The target was an arsenate reductase, possibly a single domain of it, from the fungal family Mortierellaceae.

Target sequence: MKPPMITIYHNPRSAVSREALRLLKQASTHQVFRVDLVQNITESPTAAQVTAICGYLGKGVPERGARMLLVPEARMAHTVAQAIEAIQADPTFLKKPLLVNWVQSRAVIADPPYIVKDFVKGVGLKAGNQ

Starting antibody Fv: VH: EVKLEESGGGLVQPGGSLKLSCAASGFTFPPITMSWVRQTPDKRLELVAATKVIFDTTYYPDSVKGRFTISRDRAKNTLYLQMSSLKSEDTAMYYCTRDVRRGYEFTTYWGQGTLVTVSA VL: DIVMTQSQKFMSTSVGDRVTVTCKASQNVDESLAWYQQKPGQSPKGLIYSATKRESGVPDRFIGSGSGTDFTLTISNVQSGDLAEYFCQQFYTDNPTFGAGTKLELK

Structure prediction before any mutation:
Amino acid sequence: MKPPMITIYHNPRSAVSREALRLLKQASTHQVFRVDLVQNITESPTAAQVTAICGYLGKGVPERGARMLLVPEARMAHTVAQAIEAIQADPTFLKKPLLVNWVQSRAVIADPPYIVKDFVKGVGLKAGNQ
Amino acid sequence: EVKLEESGGGLVQPGGSLKLSCAASGFTFPPITMSWVRQTPDKRLELVAATKVIFDTTYYPDSVKGRFTISRDRAKNTLYLQMSSLKSEDTAMYYCTRDVRRGYEFTTYWGQGTLVTVSA
Amino acid sequence: DIVMTQSQKFMSTSVGDRVTVTCKASQNVDESLAWYQQKPGQSPKGLIYSATKRESGVPDRFIGSGSGTDFTLTISNVQSGDLAEYFCQQFYTDNPTFGAGTKLELK
């Protein structure tokens, strides 16, 4: 059984995103989980991943998640399909810092950065078959 | 140097038609959204047509819906506004706009405008 | 439609001053708010997008702030070239609407 992984979609130009990454890495030194860092400006989640994240962010209302997932200047997108098209056309439309726990089906925009501390609570405290 | 240049404005009688053009040059990235925004004599700004290029969708406010049509010619890099059933209330300076994103930078470009006067 | 209210049509200032232009939305627009500058005889020019972000080439003395319904554009160290009309615009809905404008004039 693999350790849980938290993906962070990171904007290196953003102080908020840098602090979120610092807090996430700090937590990973004390808890058993891996950090998947996505910081290349041309990298984006796949269509399937965007669909999942919209569900996570919107807490069962995917269209709300779609609007939360996008930077304000891209919020002309109202549906999951439109959010996918926007991010595929320009990966910088993805609002960052975005944290995703794929195993727990949770996602958050970590702004302000202290949200990271709440997001990682209990992550990686159980390893193996237990 | 990037440039948006509107043309096709003029004097027209009520009920008439005009077709506005907006030629784009110097842009190295595709637009996200292009629109027509008018400024009436009292200086108020109003969107009259938009195309969300990413989604290939259009929007018109109720004041012009059914009378105005936005279109583009990708080969000529030109945006159009076909106006019909013109009313005196349509008298305004008509601007084209182009939203462009490069990396994390966002810019809205405006042309110089073309004047449309609707009077008998 | 979302009504954008700029309560002051005119504001008087002097070069070197600090001024604050306000904009209020009739309902929540999150951060989907832009500011435009229009000098006499010119087309509008983008200044601020997404409430707080300056367009490229806009001086640091232009500061956008706010979210939800209450927004401000603050201009510090006013220059003679800043004497213009300033419009806010929400783009939260498919029908983006503008405020009526605030004209910044020299005392």
């Amino acid at each position: 059984m693999k350790p849980p992984m938290i993906t962070i979609y990171h904007n290196p130009r953003s102080a908020v995103s840098r602090e979120a990454l610092r807090l996430l890495k700090q937590a990973s030194t004390h808890q058993v989980f891996r950090v998947d860092l996505v910081q290349n400006i041309t990298e984006s989640p796949t269509a399937a991943q965007v669909t999942a994240i919209c569900g996570y962010l919107g807490k069962g209302v995917p269209e709300r998640g779609a609007r939360m997932l996008l930077v304000p200047e891209a919020r002309m997108a109202h549906t999951v399909a439109q959010a996918i098209e926007a991010i595929q056309a320009d990966p910088t439309f993805l609002k960052k810092p975005l944290l995703v726990n794929w195993v727990q089906s949770r996602a958050v925009i970590a702004d302000p950065p202290y949200i990271v501390k709440d997001f990682v609570k209990g992550v990686g405290l159980k390893a193996g078959n237990q | 140097e990037v440039k948006l240049e509107e043309s096709g404005g003029g004097l027209v009688q009520p009920g008439g038609s005009l077709k506005l053009s907006c030629a784009a040059s110097g842009f190295t990235f595709p637009p996200i959204t292009m629109s027509w925004v008018r400024q009436t004599p009292d200086k108020r700004l109003e969107l009259v047509a938009a195309t969300k290029v990413i989604f290939d969708t259009t929007y018109y406010p109720d004041s012009v819906k059914g009378r105005f049509t936005i279109s583009r010619d990708r080969a000529k890099n030109t945006l159009y506004l076909q106006m019909s059933s013109l009313k005196s209330e349509d008298t305004a300076m008509y601007y084209c706009t182009r939203d462009v994103r490069r990396g994390y930078e966002f810019t809205t470009y405006w042309g110089q405008g073309t004047l449309v006067t609707v009077s008998a | 439609d979302i009504v954008m209210t700029q309560s002051q049509k005119f504001m008087s200032t002097s070069v070197g001053d600090r001024v604050t232009v306000t904009c209020k939305a009739s309902q929540n627009v999150d951060e989907s708010l832009a500011w435009y500058q229009q000098k006499p005889g010119q087309s509008p020019k983008g200044l601020i997008y997404s409430a707080t972000k300056r367009e490229s080439g806009v001086p640091d003395r232009f500061i956008g702030s706010g979210s939800g319904t209450d927004f401000t554009l603050t201009i510090s160290n006013v220059q003679s070239g800043d004497l213009a009309e300033y419009f806010c615009q929400q783009f939260y809905t498919d029908n983006p609407t503008f405020g009526a404008g605030t004209k910044l004039e020299l005392k």

The site centred on the target's loop from Pro72 to His78 and the helical stretch from Gln82 to Phe93, mixing nonpolar side chains with charged ones. Antibody residues are marked VH or VL and numbered sequentially along each chain; unmarked residues are the target's. All structures and outcomes here were computed, so they are plausible predictions that no experiment has checked.

## Variant 1

VH Phe55Leu, VH Phe106Arg and VL Lys53Gly together were predicted to bind worse than the starting design. Leucine no longer reached Ala86, and glycine gave up a salt bridge to Glu73, although arginine still lay against that glutamate. Either loss may have mattered.

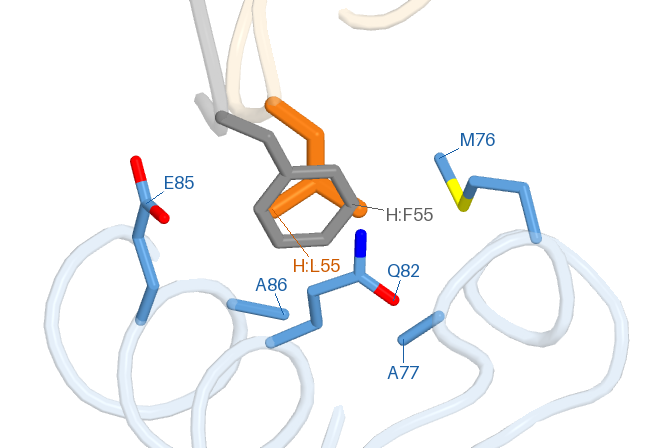
VH Phe55Leu is shown beside Met76, Gln82 and Ala86, with the old side chain gray, the new one orange and target residues blue. Throughout, dashed lines are the polar contacts of just the one model drawn; the text counts only contacts that most of the models share.

## Variant 2

With VH Tyr104Val, predicted binding was far worse. The CDR-H3 tyrosine had rested against Asn11, Ile41 and Thr92 and hydrogen-bonded to Lys96. The variant could not be placed reliably, but valine was probably too short and nonpolar to engage this patch.

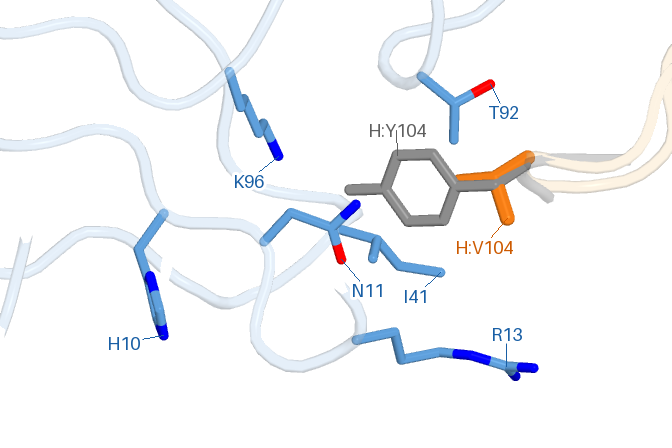
VH Tyr104Val is shown with Asn11, Ile41, Thr92 and Lys96.

## Variant 3

Combining VH Thr33Ser, VH Phe55His and VL Asp94Pro worsened predicted binding. Histidine kept Gln82 and hydrogen-bonded to Glu85 but lost Met76, Ala77 and Ala86, a nonpolar surface that likely suited phenylalanine better. Proline removed a hydrogen bond to His78, and serine lost a glancing contact with Met76.

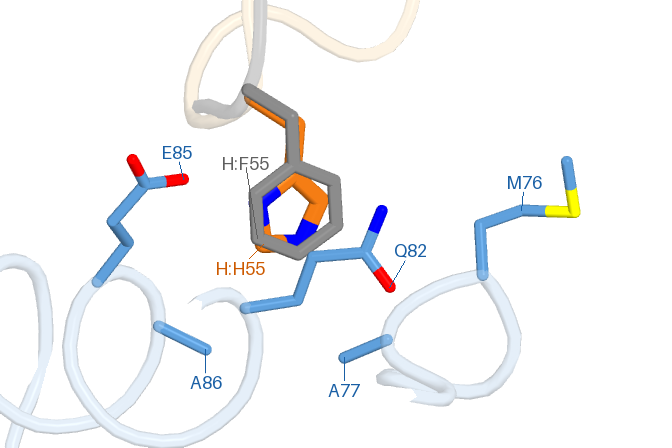
VH Phe55His is shown with Met76, Ala77, Gln82, Glu85 and Ala86.

## Variant 4

The variant carrying VH Thr33Ile, VH Lys52Ala and VL Phe91Tyr was predicted to bind better and became the parent sequence, the base for further swaps. Isoleucine and tyrosine both gained contact with Arg75, which lost its salt bridge to VL Glu31. Alanine kept the CDR-H2 contact with Met76, plausibly helping by removing a charge beside that hydrophobic side chain.

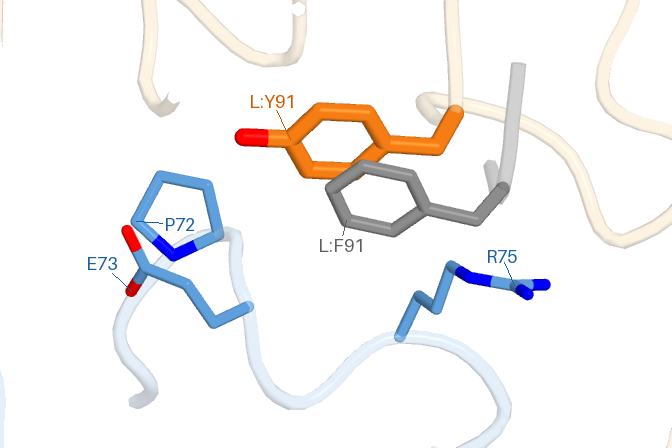
VL Phe91Tyr is shown with Pro72, Glu73 and Arg75.

## Variant 5

The reversal VL Tyr91Phe left predicted binding about the same, so tyrosine stayed. Both rings sat against Pro72 and Arg75. The hydroxyl seemed dispensable, pointing to the VH swaps as the source of the preceding gain.

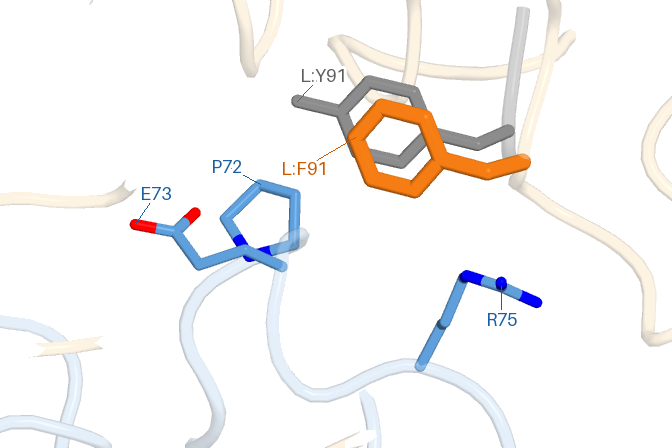
VL Tyr91Phe is shown with Pro72, Glu73 and Arg75.

## Variant 6

VH Arg101Lys was predicted to bind better and joined the parent sequence. This CDR-H3 position kept its hydrogen bonds to Thr92 and its packing against Thr92 and Phe93, while its salt bridge moved from Glu73 to Asp90. Lysine's compact charged tip may have fitted better between Asp90 and Thr92.

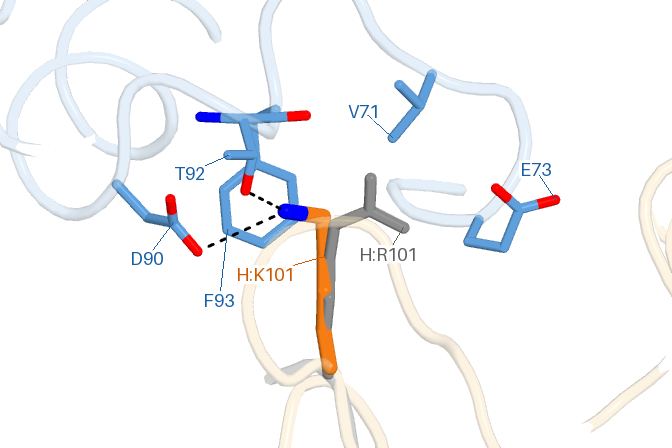
VH Arg101Lys is shown with Glu73, Asp90, Thr92 and Phe93.

## Variant 7

With VH Thr58Asn, VH Phe106Tyr and VL Pro96Val, the Fv was predicted to bind better, and all three were carried forward. Tyrosine leaned on Glu73 as phenylalanine had, while asparagine and valine only grazed Met76 and Arg75, respectively. VH Tyr59 newly met Met76, but the contacts did not single out a responsible swap.

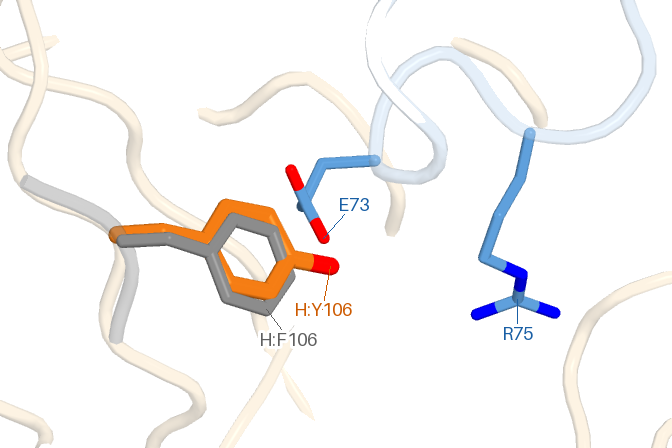
VH Phe106Tyr is shown with Glu73 and Arg75.

## Variant 8

VH Ile32Val, VH Tyr106Glu and VL Glu31Lys were together predicted to bind far worse than the parent sequence. The new glutamate put a negative charge near Glu73, a likely repulsion. Lysine replaced a salt bridge to Lys95 with one to Asp111, while valine kept Phe93 and added Glu73. The bridges from VH Asp99 to Arg75 and VH Lys101 to Asp90 also disappeared, suggesting a wider disturbance of charge pairing.

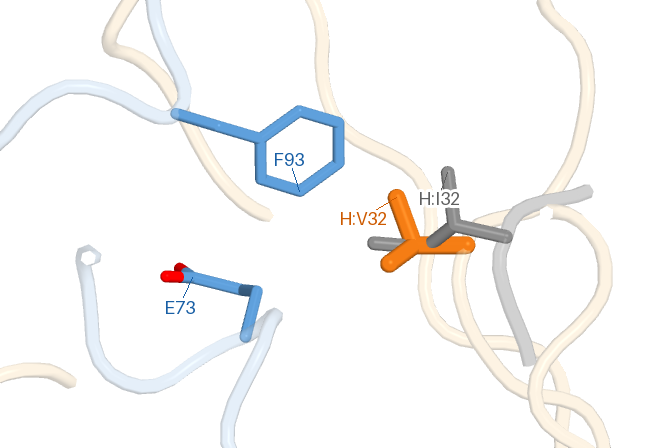
VH Ile32Val is shown with Glu73 and Phe93.

## Variant 9

VH Tyr104Glu was predicted to bind about as well as the parent sequence and was not kept. Glutamate exchanged tyrosine's contacts for a hydrogen bond to Asn11 and a salt bridge to Arg13. Set beside the valine result, this suggested that reach and a polar tip mattered more than a ring.

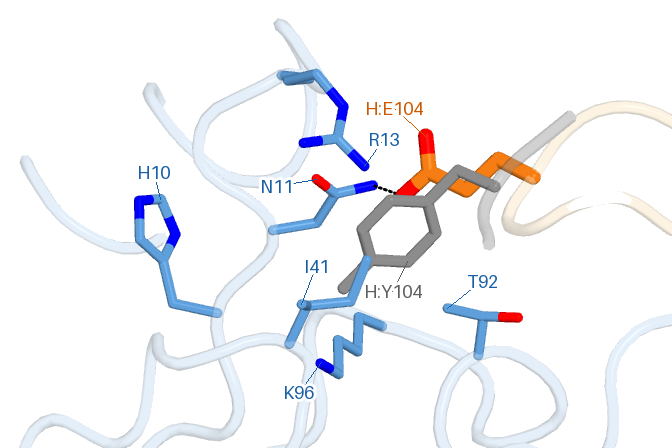
VH Tyr104Glu is shown with Asn11, Arg13, Ile41 and Lys96.

## Variant 10

VL Tyr92Asn made little difference to predicted binding, and the parent sequence stood. The CDR-L3 tyrosine had lain against Arg67 and made a backbone hydrogen bond to it, whereas asparagine found no lasting partner. That contact apparently contributed little.

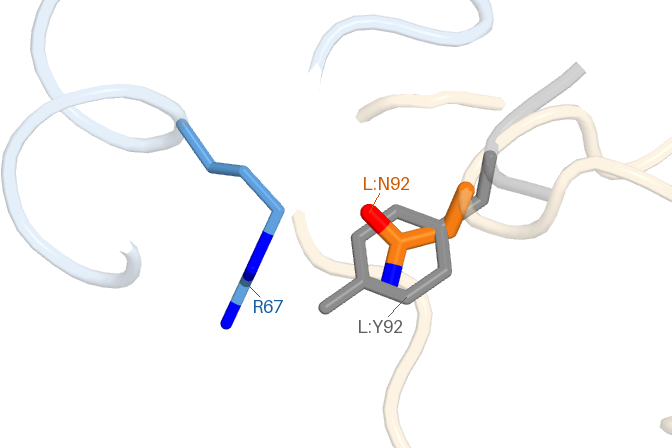
VL Tyr92Asn is shown with Arg67.

## Variant 11

After VH Ala52Glu, the Fv was predicted to bind worse. Glutamate still touched Met76, but VH Phe55 and VH Tyr59 no longer did. A larger, charged side chain probably disrupted the aromatic packing around the methionine, consistent with the earlier gain when lysine left this position.

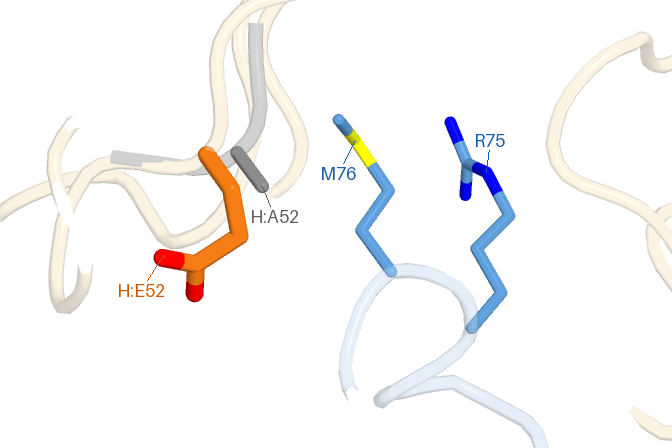
VH Ala52Glu is shown with Arg75 and Met76.

## Variant 12

VH Ile33Thr, VH Asn58Thr and VL Asn95His left predicted binding essentially level and were not adopted. The restored threonines kept the contact with Arg75 and the faint one with Met76, and histidine found no steady partner. This hinted that VH Ile33 and VH Asn58 had not driven the earlier gains.

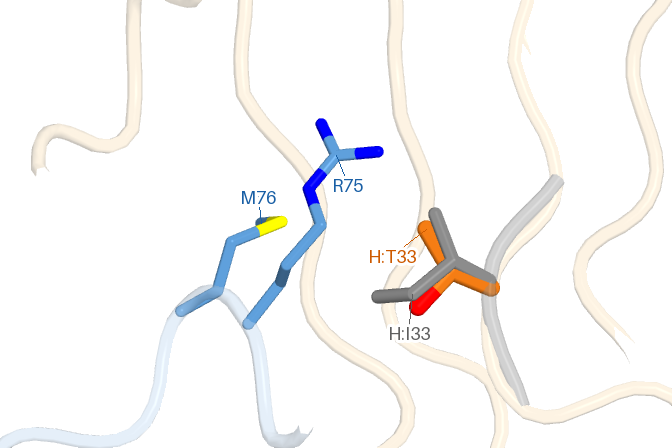
VH Ile33Thr is shown with Arg75 and Met76.

## Variant 13

The combination of VH Asp99Arg, VL Tyr92Asp and VL Asp94Asn was predicted to bind worse. Reversing the CDR-H3 charge broke its salt bridge with Arg75, a plausible cause. Asparagine preserved the hydrogen bond to His78, and new bridges from VL Asp92 to Arg67 and VL Asp30 to Arg75 evidently did not compensate.

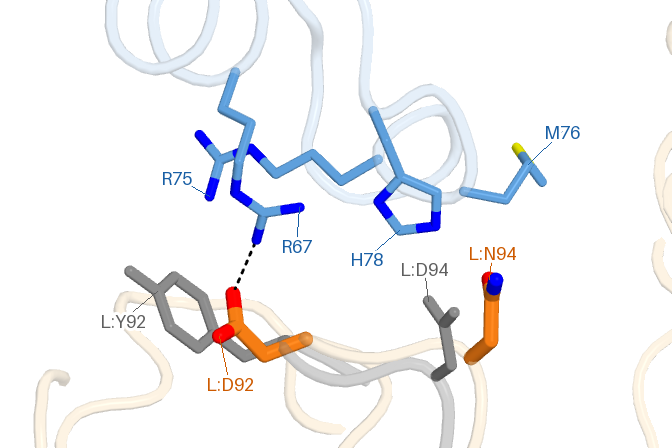
VL Asp94Asn and VL Tyr92Asp are shown with Arg67, Arg75, Met76 and His78.

## Variant 14

For VH Ile54Ser, VL Thr93Trp and VL Asp94Val, predicted binding was far worse. The small, polar serine lost Phe93 and only brushed Glu85. Valine stayed on Met76 but could not hydrogen-bond to His78, which tryptophan now touched. Both the lost packing and the lost bond may have contributed.

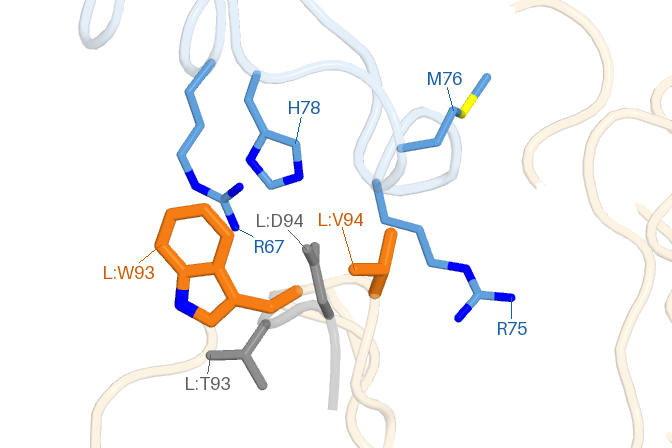
VL Asp94Val and VL Thr93Trp are shown with Arg67, Arg75, Met76 and His78.

## Final design

Variant 7 was the best overall and was predicted to bind far better than the start, with a confidently modelled interface. It carried Thr33Ile, Lys52Ala, Thr58Asn, Arg101Lys and Phe106Tyr in VH, and Phe91Tyr and Pro96Val in VL.

Final sequence: VH: EVKLEESGGGLVQPGGSLKLSCAASGFTFPPIIMSWVRQTPDKRLELVAATAVIFDTNYYPDSVKGRFTISRDRAKNTLYLQMSSLKSEDTAMYYCTRDVKRGYEYTTYWGQGTLVTVSA VL: DIVMTQSQKFMSTSVGDRVTVTCKASQNVDESLAWYQQKPGQSPKGLIYSATKRESGVPDRFIGSGSGTDFTLTISNVQSGDLAEYFCQQYYTDNVTFGAGTKLELK

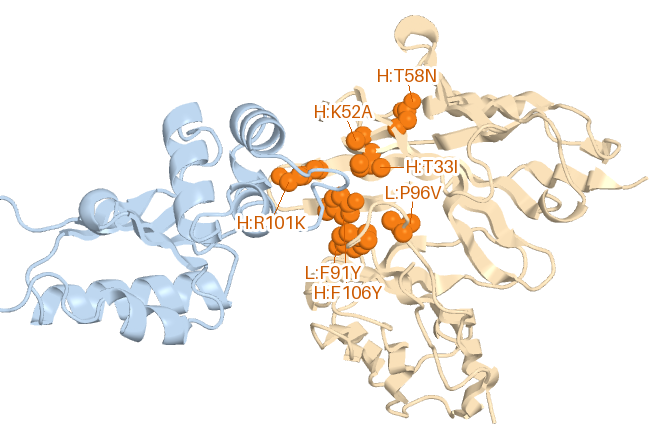
The final complex is shown with the target pale blue, the Fv pale orange and side chains that differ from the start as orange spheres.

## What the predictions favored

Single swaps gave the clearest preferences: lysine at VH 101 beside Asp90 and Thr92, small, uncharged alanine at VH 52 against Met76, and a long side chain with a polar tip at VH 104. VL 91 accepted phenylalanine or tyrosine, and VL 92 tolerated losing its ring.

Grouped swaps pointed less firmly to bulky hydrophobic residues at VH 54 and VH 55 over the helical patch, an aromatic at VH 106 against Glu73, an acid at VH 99 for Arg75, and a hydrogen-bonding partner for His78 at VL 94. The predictions argued against valine at VH 104, a charged residue crowding Met76 and, more tentatively, an acid beside Glu73 or a positive charge at VH 99.